# Refining a minibinder against an alcohol dehydrogenase-like protein

The target is an alcohol dehydrogenase-like C-terminal domain-containing protein from Euteleostomi.

Target sequence: MSEATRSHSLLSPNMNFVPFAFCPSVVFPGDTVIQNAANSGVGQAVIQIAAARGVNTINVIRDRSEFTQLSDRLKAIGATHVIKEEALRRPEMKELFKTCPKPKLALNGVGGKSATELLRHLQIGGSMVTYGGMAKQPVTVPVSALIFKDVKVRGFWVTQWKRDHSNDERAFRAMLDELCSLIQQGKLTAPACSEVGLKDYNKALEVAMTPFTSAKQVLIM

Starting binder sequence: ERYRIVIDVTFFGEDPDEISFVLFEGDRVLETIDIIVPPDSDAEVTFRTRDRRIRLPFRVRFPQ

Modelled complex:
């Protein structure tokens, strides 16, 4: 009881996992999700939840010196494919799609050109859900994606989602129960809990504001 | 029951978007304060309990 209640309380304020689990598109086992910013905390949660649901992921990260290390780590937590952003424009994508279906869902945390490149690979009728705009550039939607694929472009804002569901205890509880179940099964990494004395709260804030998988910071007094 | 404050940051990509401070007494949520702040800005969270006032001034920094 206490430990399950504690897991729910730690997950409740942190909705970073929501974009995948609560997007308007329904994704079934065997389907594919493509995402950018895949090494972020949200991106890693998407990978783990998708893997637990039998969903393929195509995980786009920027080319960088540590690409191989990042790729290996993402695959270890369940990523199906990890690719460099440049690969989205290259013929190798045709070979990749021989091994998994084209994505029904694109999860976009970057915006700009990165988002446009995700759109190019959606199935007919596929959706792109934007939950971030790290590039600070507009999303350009190719006319061909609209005409020939009937793609849908939607937003997701976790703060607004919380407001919209503040009085829907069943939907919120169902989401938390699923996440807690995945954690109990070892299929989703539970947020680590770091207890910090109240006088050291600035250190806790620095850790909490570090993107990527960081320990949940709890001030005790 | 001791008080504790859970700090939660919602990210917009890799940038902090919203910081949530949740005050607990045991397992019960007493108050939640959500802050949406611009990069490199000063902010302050104040909780008032039955017997004390907890003030947390801080500066929001975004990674580059």
């Amino acid at each position: 009881m206490s430990e399950a209640t504690r897991s729910h309380s730690l997950l409740s304020p942190n909705m970073n996992f929501v974009p995948f689990a609560f997007c308007p598109s329904v994704v079934f086992p065997g389907d594919t999700v493509i995402q950018n910013a895949a090494n972020s905390g949200v991106g890693q949660a998407v990978i783990q939840i998708a893997a637990a649901r039998g969903v393929n992921t195509i995980n786009v990260i920027r080319d960088r010196s540590e690409f191989t290390q990042l790729s290996d780590r993402l695959k270890a937590i369940g990523a199906t494919h990890v690719i460099k952003e440049e690969a989205l424009r290259r013929p190798e994508m045709k070979e990749l799609f021989k091994t998994c279906p084209k994505p029904k869902l694109a999860l976009n945390g970057v915006g700009g050109k990165s988002a446009t490149e995700l759109l190019r690979h959606l199935q007919i009728g596929g959706s792109m859900v934007t939950y971030g705009g790290m590039a600070k550039q507009p999303v350009t939607v190719p006319v061909s994606a609209l005409i020939f694929k009937d793609v849908k472009v939607r937003g997701f804002w976790v703060t607004q989602w919380k407001r919209d569901h503040s009085n829907d205890e069943r939907a919120f509880r169902a989401m938390l129960d699923e996440l807690c179940s995945l954690i109990q099964q070892g299929k989703l990494t539970a947020p680590a809990c770091s207890e910090v004395g109240l006088k050291d709260y600035n250190k806790a804030l620095e850790v909490a504001m570090t993107p990527f998988t960081s320990a949940k910071q709890v001030l005790i007094m | 029951e001791r008080y504790r404050i859970v700090i939660d940051v919602t990210f917009f990509g890799e940038d902090p978007d919203e910081i949530s401070f949740v005050l607990f007494e045991g397992d019960r949520v007493l108050e939640t304060i959500d802050i949406i702040v611009p990069p490199d800005s000063d902010a302050e969270v104040t909780f008032r309990t039955r017997d004390r006032r907890i003030r947390l001034p801080f500066r929001v920094r975004f990674p580059q």

All structures and binding outcomes here are computed predictions, not laboratory measurements.

## 1. D8W/F24Y

Binder D8, on strand 1, forms a salt bridge with target K216 and rests against P13; binder F24, on strand 2, touches target S9. The mutant is predicted to bind far more weakly than the starting design. It has no reliable pose, so contacts cannot show which mutation is responsible.

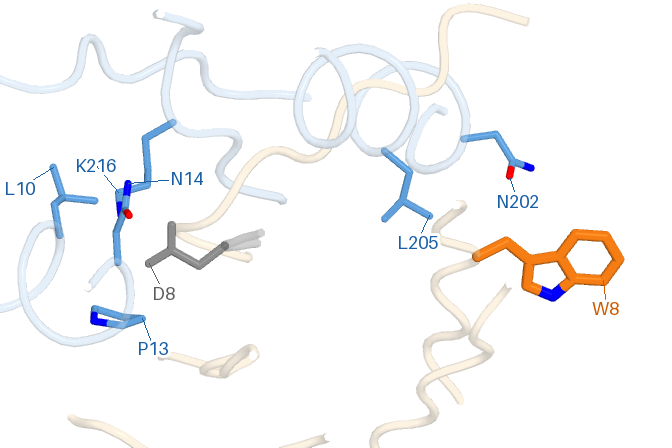
D8W overlaid on the earlier pose near target P13 and K216, with the old side chain gray, the new one orange and target residues blue. Here and below, any dashes link polar atoms that lie close in one sampled model; the discussion ignores those that don't recur across predictions.

## 2. D8F

Phenylalanine now replaces binder D8, the partner of target K216. Predicted binding is about the same, and the starting design stays. The ring lies against target S12, P13 and K216, so added packing may offset the lost salt bridge.

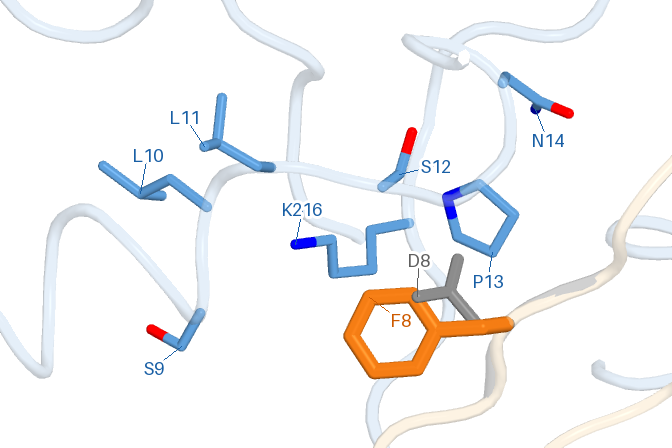
D8F beside target S12, P13 and K216.

## 3. P63I

Binder P63 sits in a loop with no lasting target contact. Binding is predicted to be far weaker, and no dependable pose emerges. Proline's rigidity may help to shape this end of the binder.

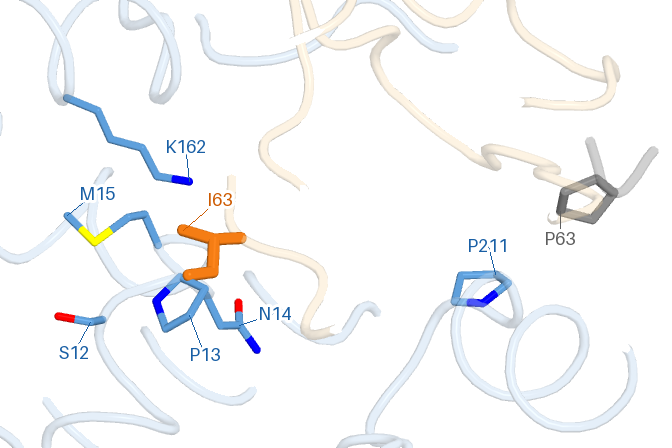
P63I overlaid on the earlier pose, with target P13, K162 and P211.

## 4. P38R

Binder P38 is another loop proline without a stable target contact. This mutant is predicted to bind more tightly and becomes the best design so far. The arginine also makes no lasting contact, leaving the gain unexplained.

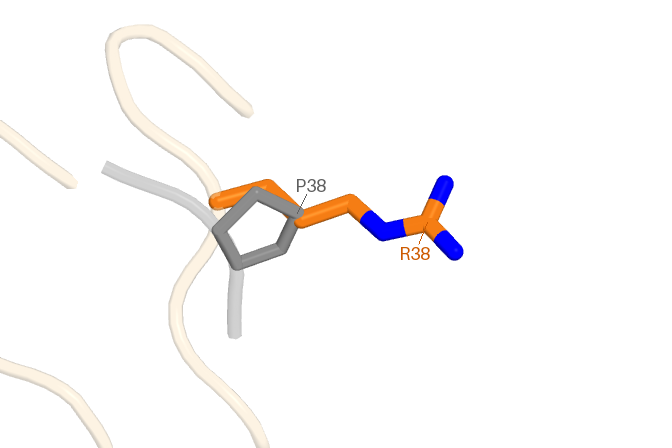
P38R, with no target residue near enough to draw.

## 5. I19L/V60I

Binder I19, on strand 2, rests on target M209, which binder V60 grazes from strand 5. Predicted binding hardly changes, and neither mutation is kept. The leucine reaches target L205 as well as M209, while the new isoleucine remains peripheral. This nonpolar helix face seems to tolerate similar hydrophobic residues.

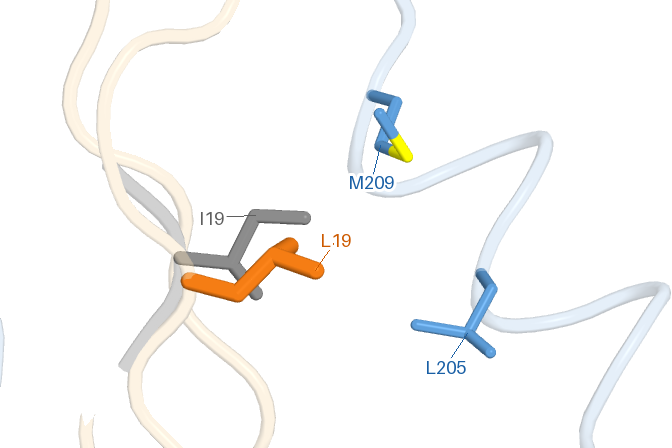
I19L beside target L205 and M209.

## 6. E1G

E1, at the binder's amino terminus, has no regular target partner. The mutant is predicted to bind about as tightly as the best design so far and is set aside. Glycine only brushes target M221, suggesting that this position contributes little.

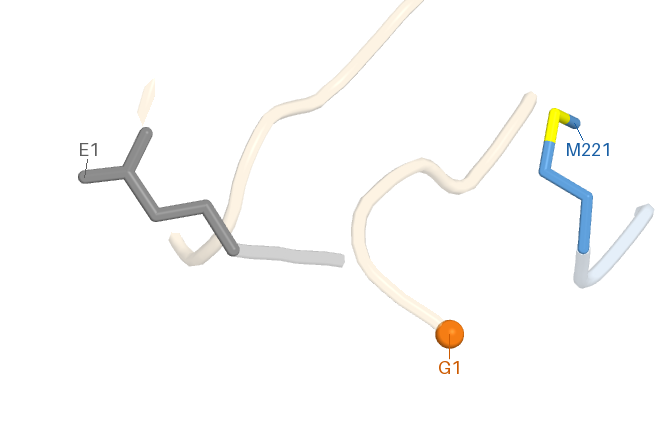
E1G near target M221, with the old binder overlaid on the new pose.

## 7. F11L/D27T

In the binder's loops, F11 lies against target M209, T210 and P211, and D27 skims target T5 and S9. Tighter binding is predicted, and both mutations are carried forward.

Binder L11 contacts target M134 and P211, and the backbones of binder L11 and G13 hydrogen-bond to that of target G133. Binder T27 meets target M1 and T5. Elsewhere, binder Y3 gains a backbone bond to target M221 and binder F62 reaches target M209, while binder E14 and P16 lose packing. The smaller leucine may let its loop settle against the target backbone, but neither mutation is tested alone.

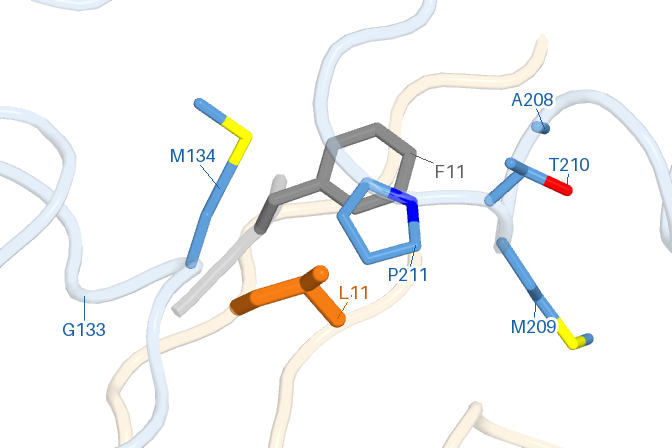
F11L among target G133, M134, M209 and P211.

## 8. I19H/R61S

Binder I19 leans on target M209, which the binder's loop residue R61 scarcely reaches. The pair is predicted to bind more weakly and is dropped. Histidine still touches M209, whereas serine makes no lasting contact. A polar ring may suit this hydrophobic patch poorly, though R61S could also contribute.

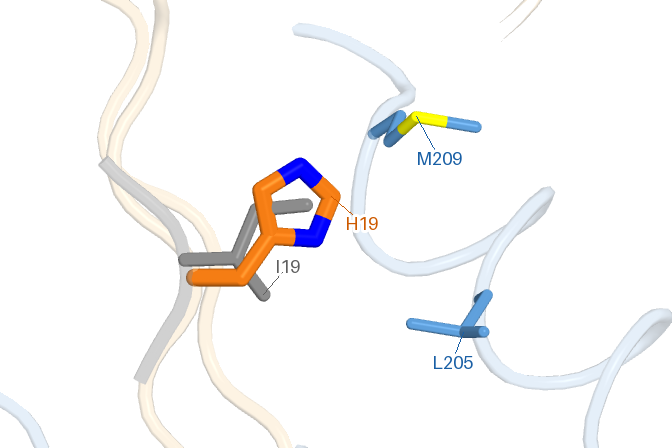
I19H beside target L205 and M209.

## 9. F12L/P63A

The binder's loop residue F12 rests on target W157, and binder P63 now grazes target M209 and P211. Predicted binding weakens, so neither mutation is kept. Leucine contacts target G133 and K136 instead, alanine has no stable partner, and binder Y3 and L11 lose their backbone bonds to the target. Either the aromatic contact or the proline may help to position the binder.

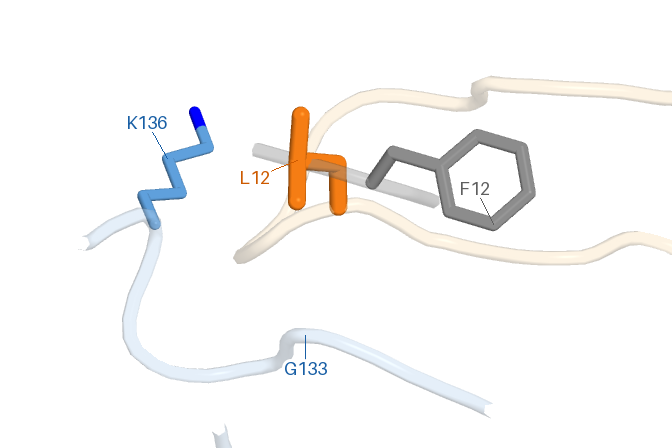
F12L near target G133 and K136, with the old binder overlaid on the new pose.

## 10. E14L

Binder E14, in a loop, lies just within reach of target K136. With leucine here, the binder is predicted to bind more weakly, and glutamate stays. The marginal contact persists, but losses elsewhere include the bond from binder L11 to target G133 and the packing of binder V6 against target K216. An acidic residue near K136 may help to orient the loop.

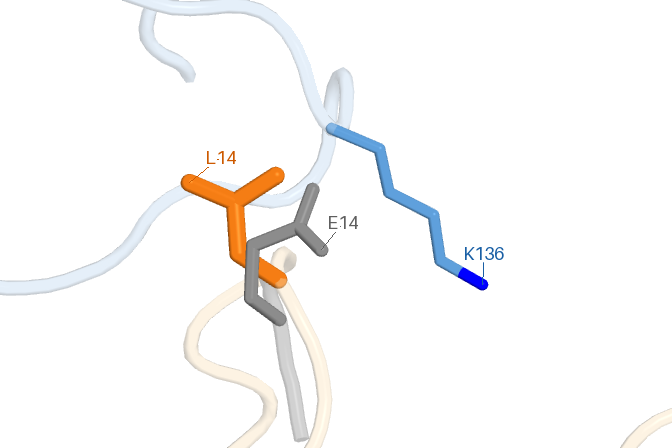
E14L near target K136.

## 11. G13L/E18D

Binder G13 bonds to the backbone of target G133, while binder E18, on strand 2, hydrogen-bonds to target W157 and T159. The prediction is weaker binding, and the mutant is discarded. Leucine trades the backbone bond for contact with target K136 and Q137; aspartate keeps the hydrogen bonds but loses packing against W157. The loop may need glycine's flexibility, or the shorter acid may fit less well.

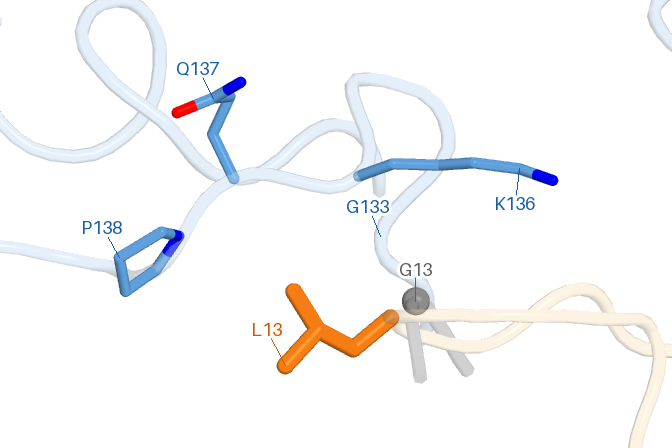
G13L among target G133, K136 and Q137.

## 12. V45A/F62E

Binder V45, on strand 4, has no persistent target contact, and the binder's loop residue F62 rests on target M209. Predicted to bind more tightly, this mutant becomes the best design so far. Neither new residue steadily touches the target, but binder I19 gains contact with target L205. A small repositioning may be responsible, though neither mutation can be credited alone.

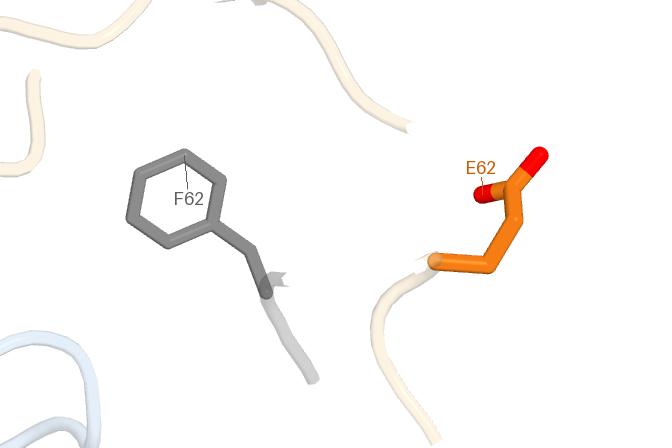
F62E, with the old binder overlaid on the new pose and no target residue near enough to draw.

## 13. E14Q/I19V

Binder E14 now skims target P138, and binder I19 spans target L205 and M209. This mutant is predicted to bind more weakly and is not kept. Glutamine gains a hydrogen bond to the backbone of target K136, but valine hardly reaches L205 or M209. The shorter side chain, the lost charge or both may account for the decline.

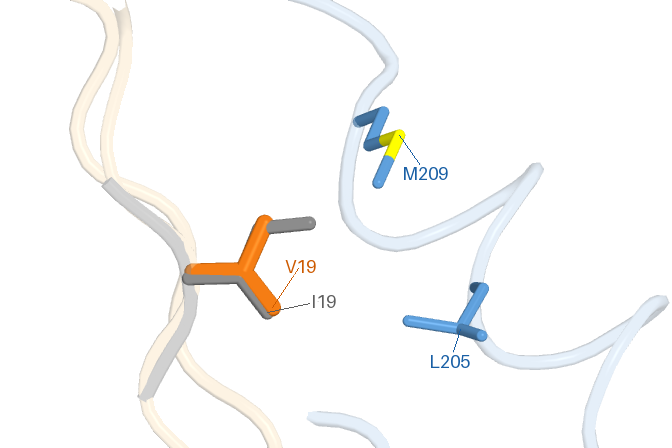
I19V beside target L205 and M209.

## 14. S20N

Binder S20, on strand 2, makes no consistent target contact. Predicted binding is essentially unchanged, so serine stays. Asparagine only brushes target T159, probably too lightly to matter.

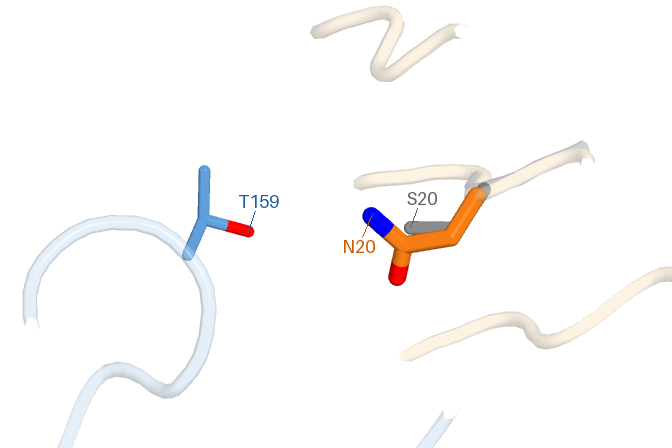
S20N near target T159.

## 15. D17W/D34S

Binder D17, on strand 2, forms a salt bridge with target K136, and binder D34, on strand 3, touches target T159. Together the mutations weaken predicted binding and are rejected. Serine keeps the T159 contact. Tryptophan gives up the salt bridge and lies on target M209, while binder I19 loses its packing against target L205 and M209, perhaps crowded out by the large ring.

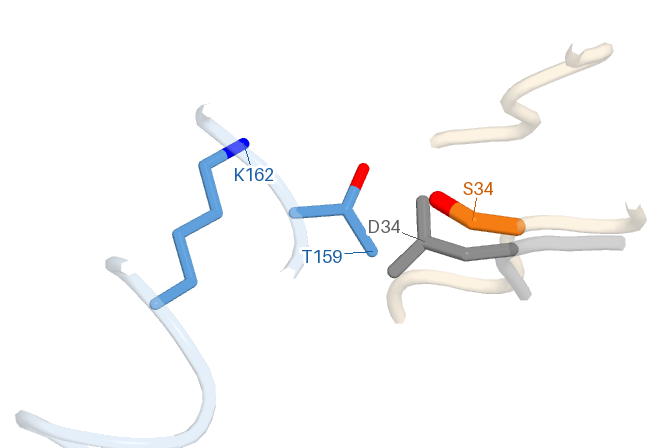
D34S near target T159 and K162.

## 16. T10Y/F24Q

Binder T10, on strand 1, lightly touches target N16, Y131 and G132; binder F24 covers target S9 and P13. The mutant is predicted to bind more weakly than the best design so far, which stands. Tyrosine reaches target N14 and V158, while glutamine hydrogen-bonds to the S9 backbone but leaves P13. A polar contact may be a poor substitute for a ring against proline, although tyrosine's bulk could also matter.

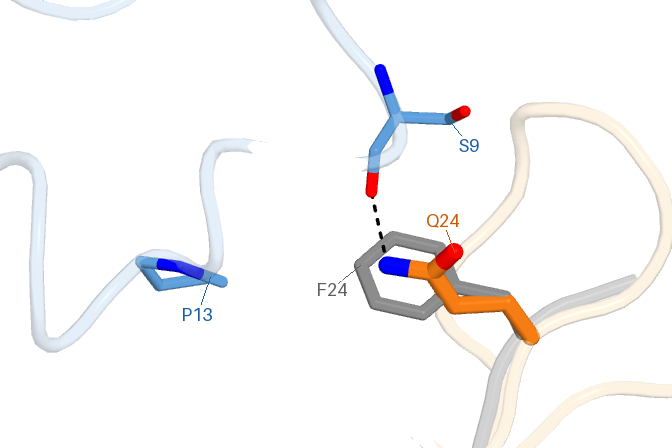
F24Q beside target S9 and P13.

## 17. E14K/V22I

Binder E14 grazes target P138, and binder V22, on strand 2, sits against target P13. Far weaker binding is predicted, and both mutations are dropped. Isoleucine retains the P13 contact, while lysine just reaches target K136. Repulsion between the lysines is plausible, since every mutant lacking E14 fares worse, but V22I is not tested separately.

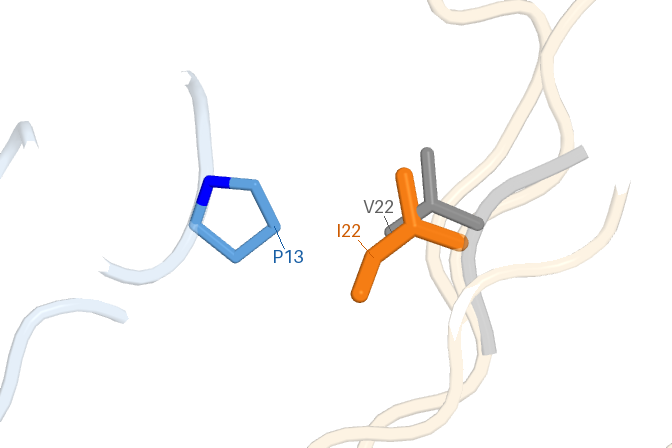
V22I beside target P13.

## What the target wants from a binder

The best design overall is mutant 12, which carries F11L/D27T/P38R/V45A/F62E and is predicted to bind far more tightly than the starting design.

Final binder sequence: ERYRIVIDVTLFGEDPDEISFVLFEGTRVLETIDIIVRPDSDAEATFRTRDRRIRLPFRVREPQ

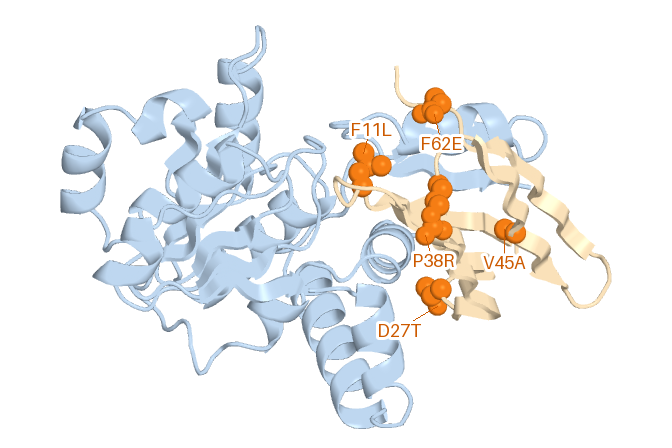
The final complex, with the target pale blue, the binder pale orange and side chains that differ from the start as orange spheres.

The predictions favor a binder strand whose Y3, I5 and I7 pair through backbone hydrogen bonds with target M221, L219 and Q217. Alongside it, hydrophobic binder residues I7, V9, I19, F21 and F58 cover the target helix bearing L205, A208 and M209. Isoleucine or leucine suits binder position 19, and nonpolar V22 and aromatic F24 cover target P13.

Around this core, the favored binder places the backbones of L11 and G13 against target G133. Its acidic D8, D17 and E18 meet target K216, K136 and the W157–T159 patch, respectively, although position 8 accepts phenylalanine in the starting design.

The predictions disfavor replacing binder P63 or E14, despite their sparse contacts. With less certainty, because the evidence comes from paired mutations, they also argue against bulk at binder positions 13 and 17, a small or polar residue at 19, and replacing the phenylalanines at 12 and 24.